# Side-chain choices in a minibinder for an ABM domain protein

The binder covers a surface formed by one helix, the loop that follows it and several neighboring strands of an ABM domain-containing protein from Cellvibrionales. Aromatic and aliphatic side chains lie there among polar and charged ones.

Target sequence: MTVLINGTVNFNPDDAVKVLRETAQLMIDTRTQKGCRHYVWSLDPAVPGRIYVHENWESSEHLAAHLSSAYYTDMLALLYQYEIHDTDILKYRIDHAEPVYDETGTPRADFFTG

Starting binder, 69 residues: SEELERAIQEAVEEVKRYARENGISNQEALRQAFKKLREVAPDSREAKRILVRAAEKLAAQDPNVKLIH

Structure prediction before any mutation:
């Protein structure tokens, strides 16, 4: 079952830019881990200092391997050097996913498959 | 391991002592500890693991310590 990690972390504006520059290669390397579909930390262009995180893992077992890896601890060791103002990051267990558009090309807010 | 867990707990106590001695929060003491680690042992995966685990333990004790996950 897919596990998503989504949310925000706020830094001082200049620090957010520095940390993303410093971690770019580590993001690339983390994406090579088994079961990693997506892994990105990105700047919110509308709110200075806000970073969004998105991770998509094929299973909780793949996430567990990540959480015990040097990729995880190296990332956190870099981020924790900076002043952290707020965090709002959760994991989500996903049992269903479907396109936003149905077969007629209409965007749907309801779930219509499965 | 027993040895890793002892090192993690020693790191927790050192951060708390440093915070008290300098009149700063545990969050700020952790931040300074991570900066110091980068300066003195940037390639030590073991030291990074110990300090990250110490941060997790401190967050469980102190609501002012922010975790990223």
């Amino acid at each position: 079952m897919t596990v998503l990690i989504n949310g925000t972390v706020n830094f001082n504006p200049d620090d957010a830019v520095k940390v993303l520059r410093e971690t770019a290669q580590l993001m690339i390397d983390t994406r090579t881990q088994k079961g990693c579909r997506h892994y990105v930390w990105s700047l919110d262009p509308a709110v200075p200092g806000r970073i969004y995180v998105h991770e998509n893992w094929e299973s909780s077992e793949h996430l567990a391997a990540h959480l015990s890896s040097a990729y995880y601890t190296d990332m956190l060791a870099l981020l924790y050097q900076y002043e952290i103002h707020d965090t709002d990051i959760l994991k989500y267990r996903i049992d269903h996913a479907e396109p936003v558009y149905d077969e007629t090309g209409t965007p749907r807010a309801d779930f219509f498959t499965g | 391991s027993e040895e890793l867990e002892r090192a993690i707990q020693e790191a927790v106590e050192e951060v708390k002592r440093y915070a008290r001695e300098n009149g700063i929060s545990n969050q700020e003491a952790l931040r300074q500890a991570f900066k110091k680690l980068r300066e003195v042992a940037p390639d030590s995966r073991e030291a990074k693991r110990i300090l990250v685990r110490a941060a997790e333990k401190l967050a469980a004790q102190d609501p002012n310590v922010k975790l990223i996950h």

The binder meets this surface with helix 2, helix 3 and its C-terminal tail. Each candidate is made from the incumbent, the best design so far, and compared with it. All structures and effects described here come from computational prediction and assessment of the interface, with nothing measured.

## The contact helices and the tail

The first candidate, F34V/R38K in helix 2, has a negative predicted effect. Valine still touches target A77, Y80 and Q81, but offers less nonpolar surface than phenylalanine. Lysine keeps arginine's salt bridge to target E22 but loses its hydrogen bond to Q81. Either substitution could be responsible.

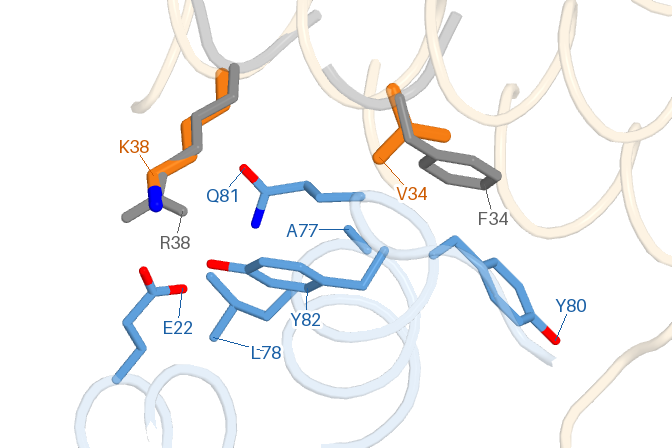
F34V/R38K near target E22, A77, Y80 and Q81, with old side chains gray, new ones orange and target residues blue. Dashes in these pictures mark polar contacts in a single prediction; only those that persist from model to model count as bonds in the text.

For R49H/E56D in helix 3, the predicted effect is neutral. Position 49 only grazes target T73 with either residue, while the shorter aspartate gives up a hydrogen bond to target Y72. The starting design remains the incumbent.

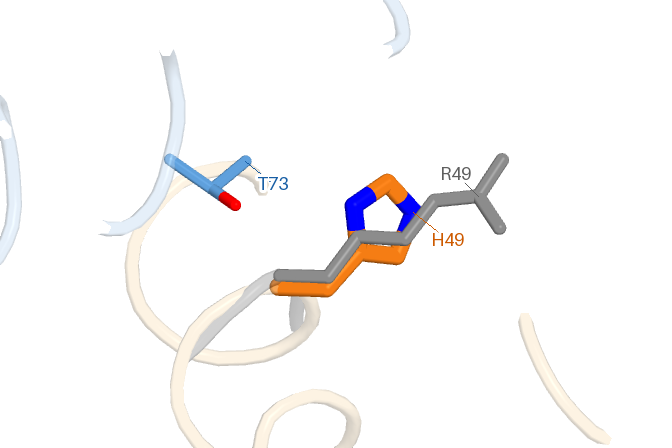
R49H beside target T73.

In the tail, L67P/I68S has a positive predicted effect and is carried forward. Proline keeps the backbone hydrogen bond to target T87 and adds packing against it. Serine retains contact with target Y80, including a backbone hydrogen bond, but loses W41, L76, L79 and I84. Proline may steady the tail by restricting its backbone, though its contribution is not isolated.

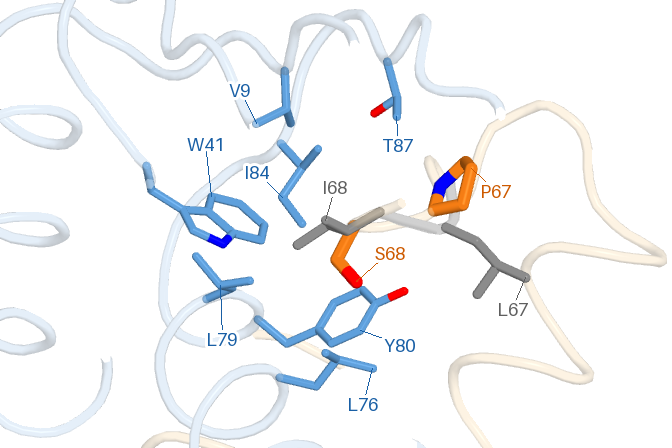
L67P/I68S with target W41, L76, L79, Y80, I84 and T87.

## Along the target helix

The prediction for R31P/F34I/R38H, all in helix 2, is negative. Isoleucine loses the phenyl ring's contact with target A77, and histidine makes neither the salt bridge to target E22 nor the hydrogen bond to Q81. Proline stays against target Q81 and Y82, but lacks a backbone NH and may strain the helix.

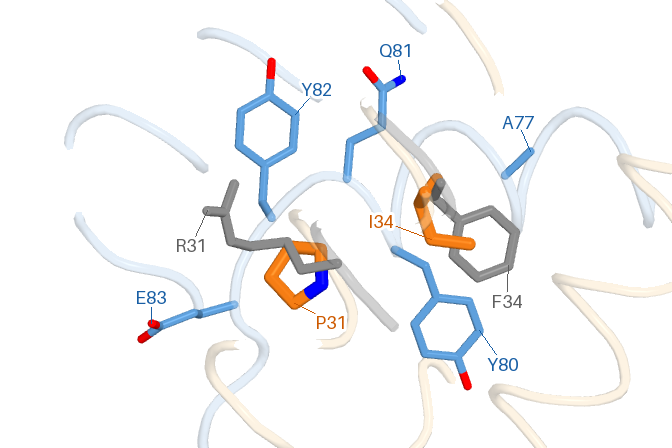
R31P and F34I beside target A77 and Y80 through E83.

K48Y, alone in helix 3, has a strongly negative predicted effect. Tyrosine still rests on target A77 but cannot replace lysine's salt bridge to D74. The bridge between binder R38 and target E22 also disappears. The likeliest reading is that target D74 favors a positive partner.

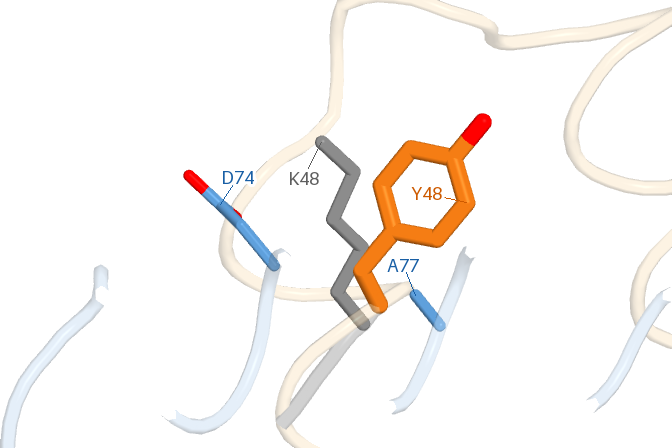
K48Y with target D74 and A77.

R38T is neutral in the prediction and is not kept. Threonine preserves the hydrogen bond to target Q81 and drops the salt bridge to E22. That bridge therefore seems dispensable, which points further to target D74 as the source of the K48Y penalty.

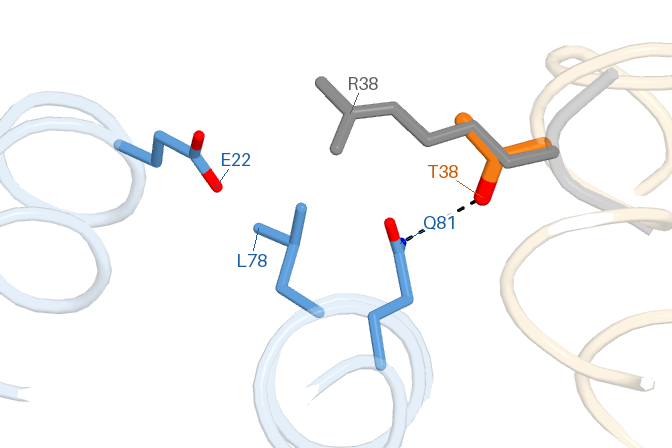
R38T near target E22, L78 and Q81.

## Helix 3 and the tail's nonpolar patch

E56T/K66S gives a negative predicted effect. Threonine loses the hydrogen bond to target Y72. In the tail, serine gains one to the backbone of target I84 but no longer lies against H85. Losing the Y72 bond is tolerated in R49H/E56D, so suspicion falls on K66S or on threonine's low helix propensity.

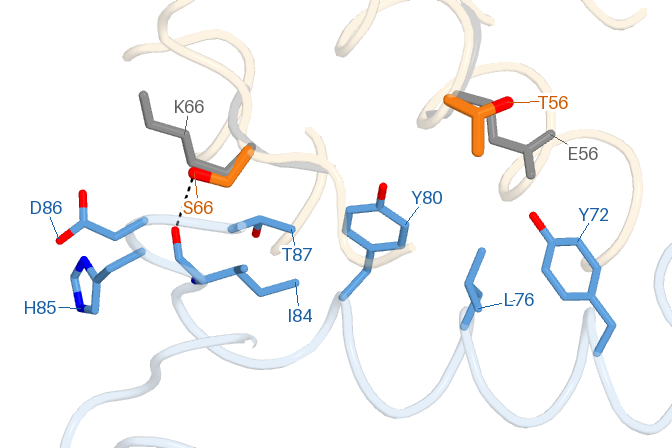
E56T/K66S with target Y72, L76, I84 and H85.

With E56Q/S68I, the predicted effect is negligible, and the incumbent stands. Glutamine maintains the hydrogen bond to target Y72. Isoleucine recovers packing on target W41, L76, L79 and I84, but the backbone bond to Y80 goes, as does binder P67's packing on target T87. The gains and losses may cancel.

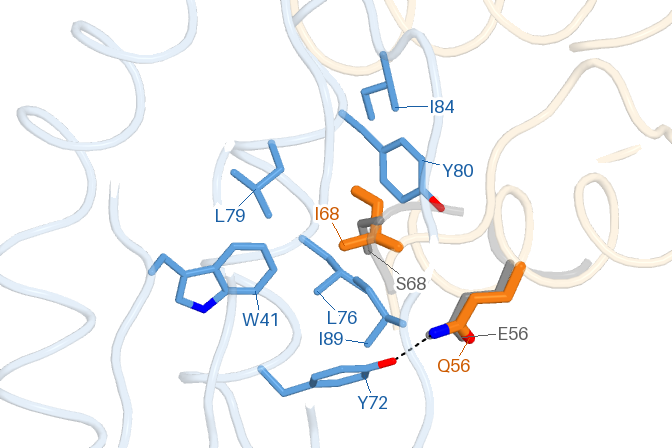
E56Q/S68I among target W41, Y72, L76, L79, Y80 and I84.

R45Q, early in helix 3, is predicted to have a positive effect and joins the incumbent. Both side chains lean on target A70, so the contacts do not explain the gain. A smaller, uncharged residue may simply be easier to accommodate there.

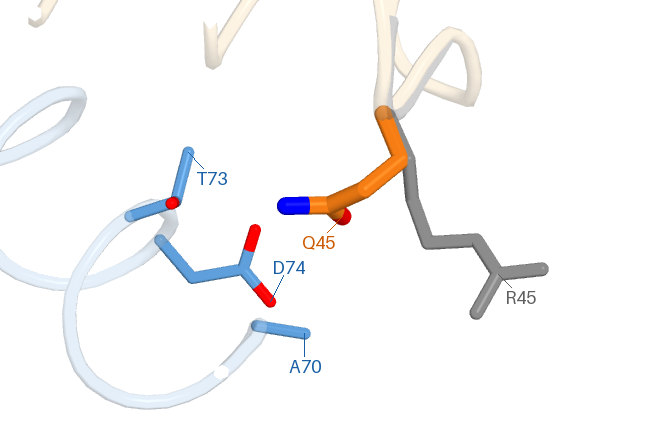
R45Q near target A70, T73 and D74.

The predicted effect of K35V/R38M/S68L is positive, and all three substitutions are carried forward. In helix 2, valine and methionine replace charged residues against target Q81, giving up arginine's hydrogen bond. Leucine trades serine's backbone bond for packing on target V9, L76, L79, Y80 and I84, a patch chemically suited to an aliphatic side chain. Binder R31 also regains a hydrogen bond to the target Q81 backbone, present in the starting design. No single substitution can take the credit.

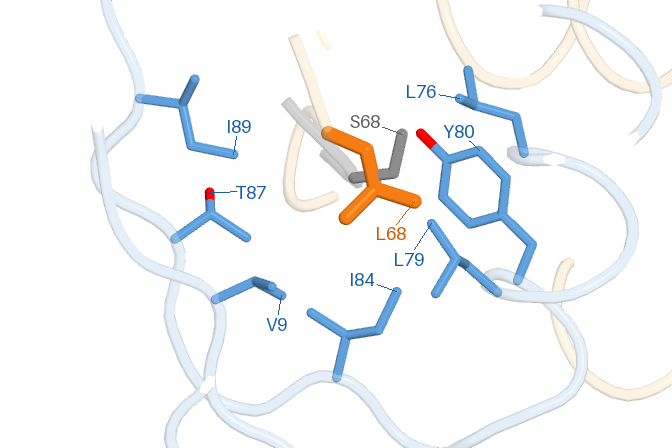
S68L among target V9, L76, L79, Y80 and I84.

## The target loop and the adjoining helix face

For R31Y, the predicted effect is large and negative. Tyrosine keeps target Y82 and E83, but leaves Q81 to touch I84 and hydrogen-bond to its backbone. The new bond apparently does not replace what arginine's long, positively charged side chain supplies near target Q81 and the acidic E83.

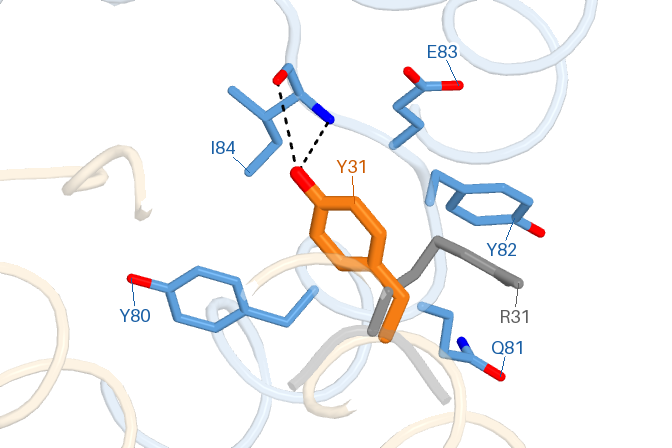
R31Y beside target Y80 through I84.

F34Y/V52D/K66G is also strongly negative in the prediction. No reliable bound arrangement emerges, so only the old contacts are known: binder F34 on target A77, Y80 and Q81, binder V52 on target L76, and binder K66 on target I84, H85 and T87. Placing aspartate's charge against a leucine is one plausible cost, and loosening the tail with glycine is another.

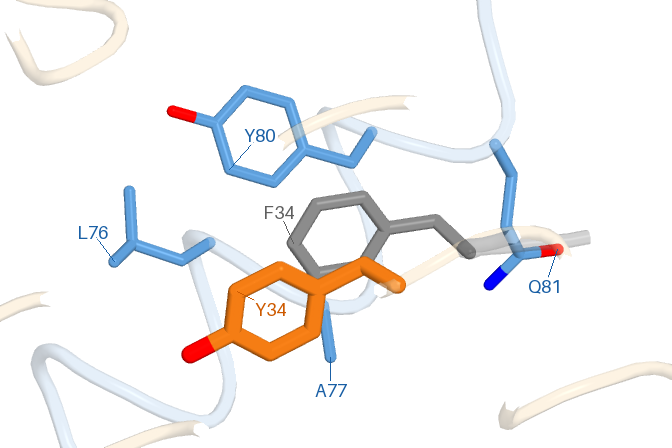
F34Y with target L76, A77, Y80 and Q81.

## The target strands and their surroundings

A large negative predicted effect follows from F34Y/K66F/H69F. Tyrosine keeps the partners of binder F34, and phenylalanine at 66 adds target D86 to lysine's contacts. At the binder's last position, phenylalanine touches target I5, L67 and Y72, but loses histidine's contact with W41 and hydrogen bond to E55. Leaving that carboxylate without its partner may be costly, although the other substitutions could contribute.

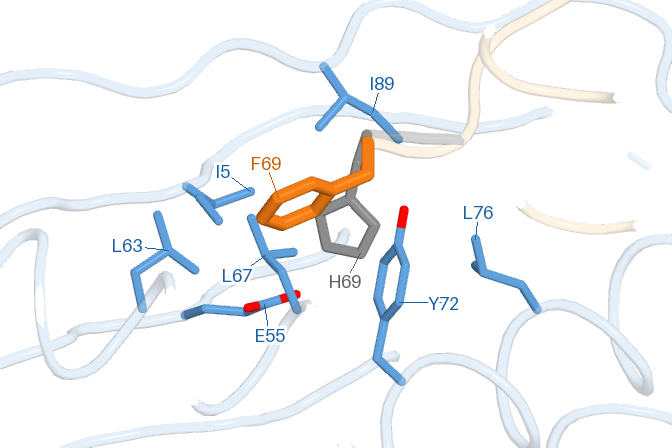
H69F near target I5, E55, L67 and Y72.

Q27F/L68W has a negative predicted effect. In helix 2, phenylalanine settles on target I84, which glutamine only brushes. Tryptophan adds target W41, T87 and a hydrogen bond to Y80, yet both it and binder K66 lose target I84. The bulkier rings may displace the tail despite making new contacts.

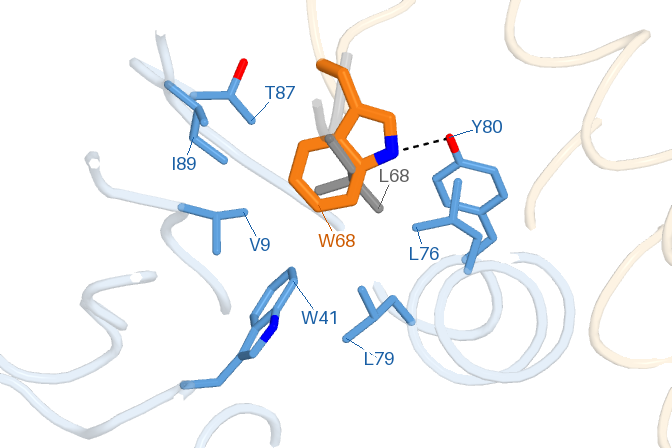
L68W among target V9, W41, L76, L79, Y80 and T87.

R53E leaves the prediction essentially unchanged and is not retained. Arginine only skims target L67 and Y72, and glutamate finds no lasting partner. Binder R49 gains hydrogen bonds to the backbone of target L67 and S68 without net benefit. This helix 3 position seems peripheral enough to tolerate charge reversal.

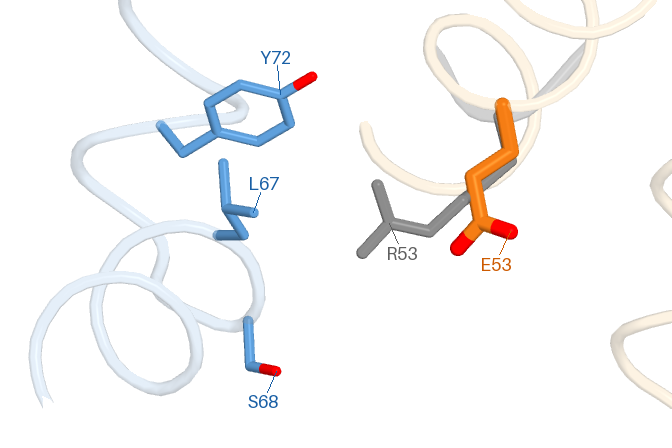
R53E near target L67, S68 and Y72.

The predicted effect of K66H/H69I is neutral, so the incumbent stays. Isoleucine gives up the hydrogen bond to target E55 and packs against W41, Y72 and I89. Histidine at 66 adds hydrogen bonds with target Y80 and the H85 backbone. These may compensate, or the E55 bond may matter less than the H69F candidate suggests.

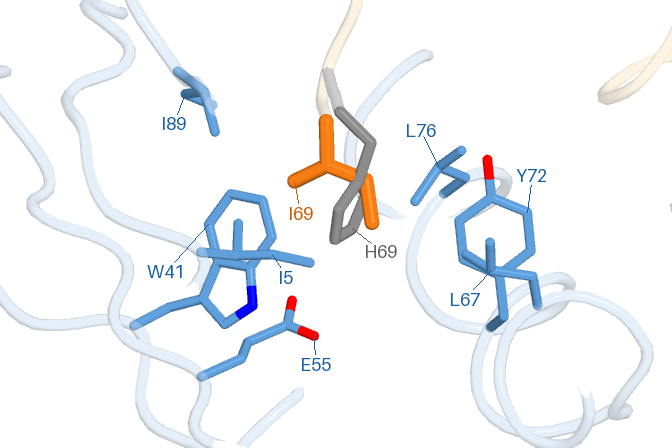
H69I with target W41, E55, Y72 and I89.

## Helices 2 and 3 together

R31E/E56D has a strongly negative predicted effect. Glutamate at 31 loses the hydrogen bond to the target Q81 backbone and brings a like charge beside E83, while aspartate loses the bond to target Y72. Because E56D also appears in a neutral candidate, R31E is the likelier cause.

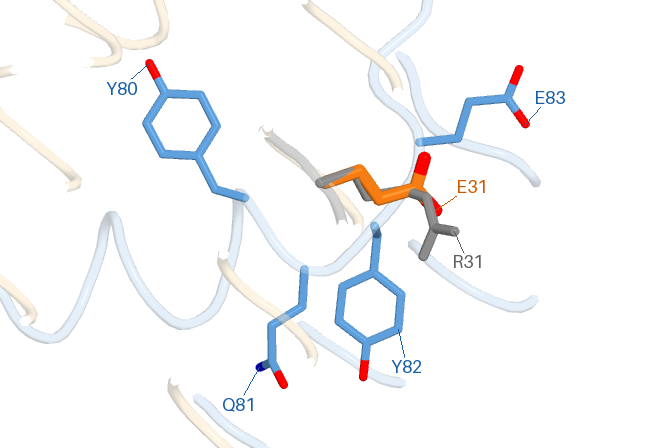
R31E beside target Y80 through E83.

For F34Q/Q45F/E56Q, the prediction is sharply negative. The binder cannot be placed with confidence, leaving the fate of its contacts along the target helix unknown. E56Q is tolerated in an earlier pairing, so removing the ring beside target Y80 or adding one beside A70 is more suspect.

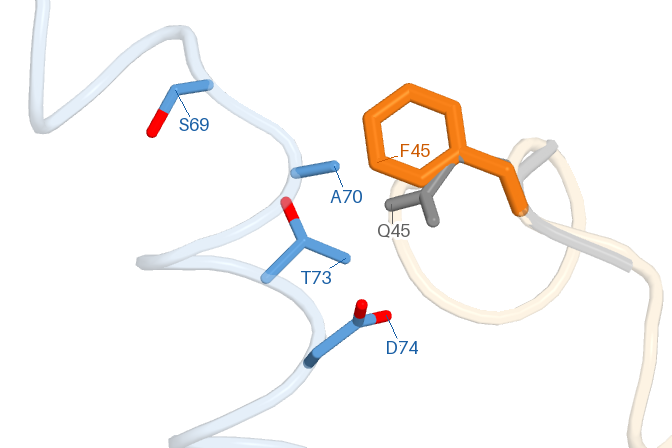
Q45F near target S69, A70, T73 and D74, with the candidate laid onto the incumbent's pose.

R31F/F34T/K48Y likewise has a large negative predicted effect, with no dependable model of the complex. It removes the hydrogen-bond donor to the target Q81 backbone, the ring against Y80 and the charge paired with D74. K48Y is very costly alone, and the share of the other two cannot be separated.

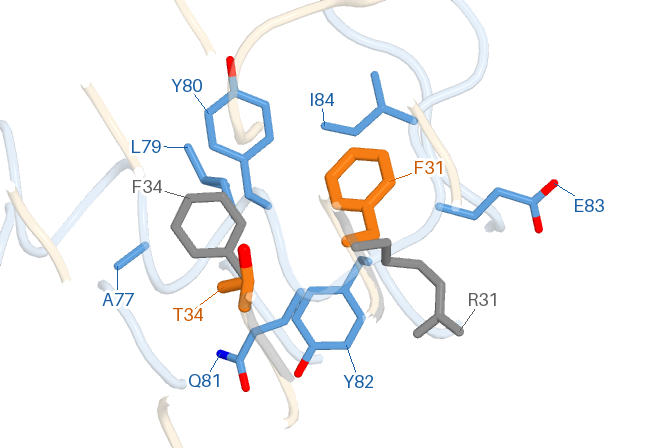
R31F and F34T near target A77 and L79 through I84, with the candidate superimposed on the incumbent's pose.

## The interface as a whole

The best design carries K35V/R38M/R45Q/L67P/I68L relative to the start. Their combined predicted effect is large and positive, and the interface is modelled with confidence.

Final binder: SEELERAIQEAVEEVKRYARENGISNQEALRQAFVKLMEVAPDSQEAKRILVRAAEKLAAQDPNVKPLH

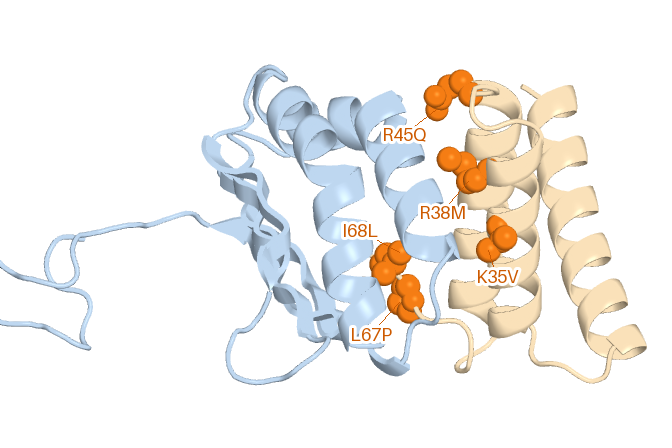
The final complex, with the target pale blue, the binder pale orange and side chains that differ from the start shown as orange spheres.

The predictions most clearly favor two positive side chains on the binder: R31, reaching the backbone of target Q81 beside E83, and K48, paired with target D74. Positive charge is not needed everywhere, since binder position 38 tolerates its loss and position 45 does better with glutamine.

Evidence from combined substitutions is less direct. It favors nonpolar packing along the target helix from binder F34 and V52, with V35 and M38 against target Q81. In the binder's tail, it favors K66 and P67 along the target strand and a medium-sized aliphatic residue, leucine, at 68. Binder E56 and H69 supply hydrogen bonds to target Y72 and E55, though each is replaceable in some combinations.

The predictions argue against replacing binder R31 or K48, and every candidate that alters F34 fares worse. More tentatively, they disfavor proline within helix 2, a charge against target L76 and a bulky ring at binder position 68.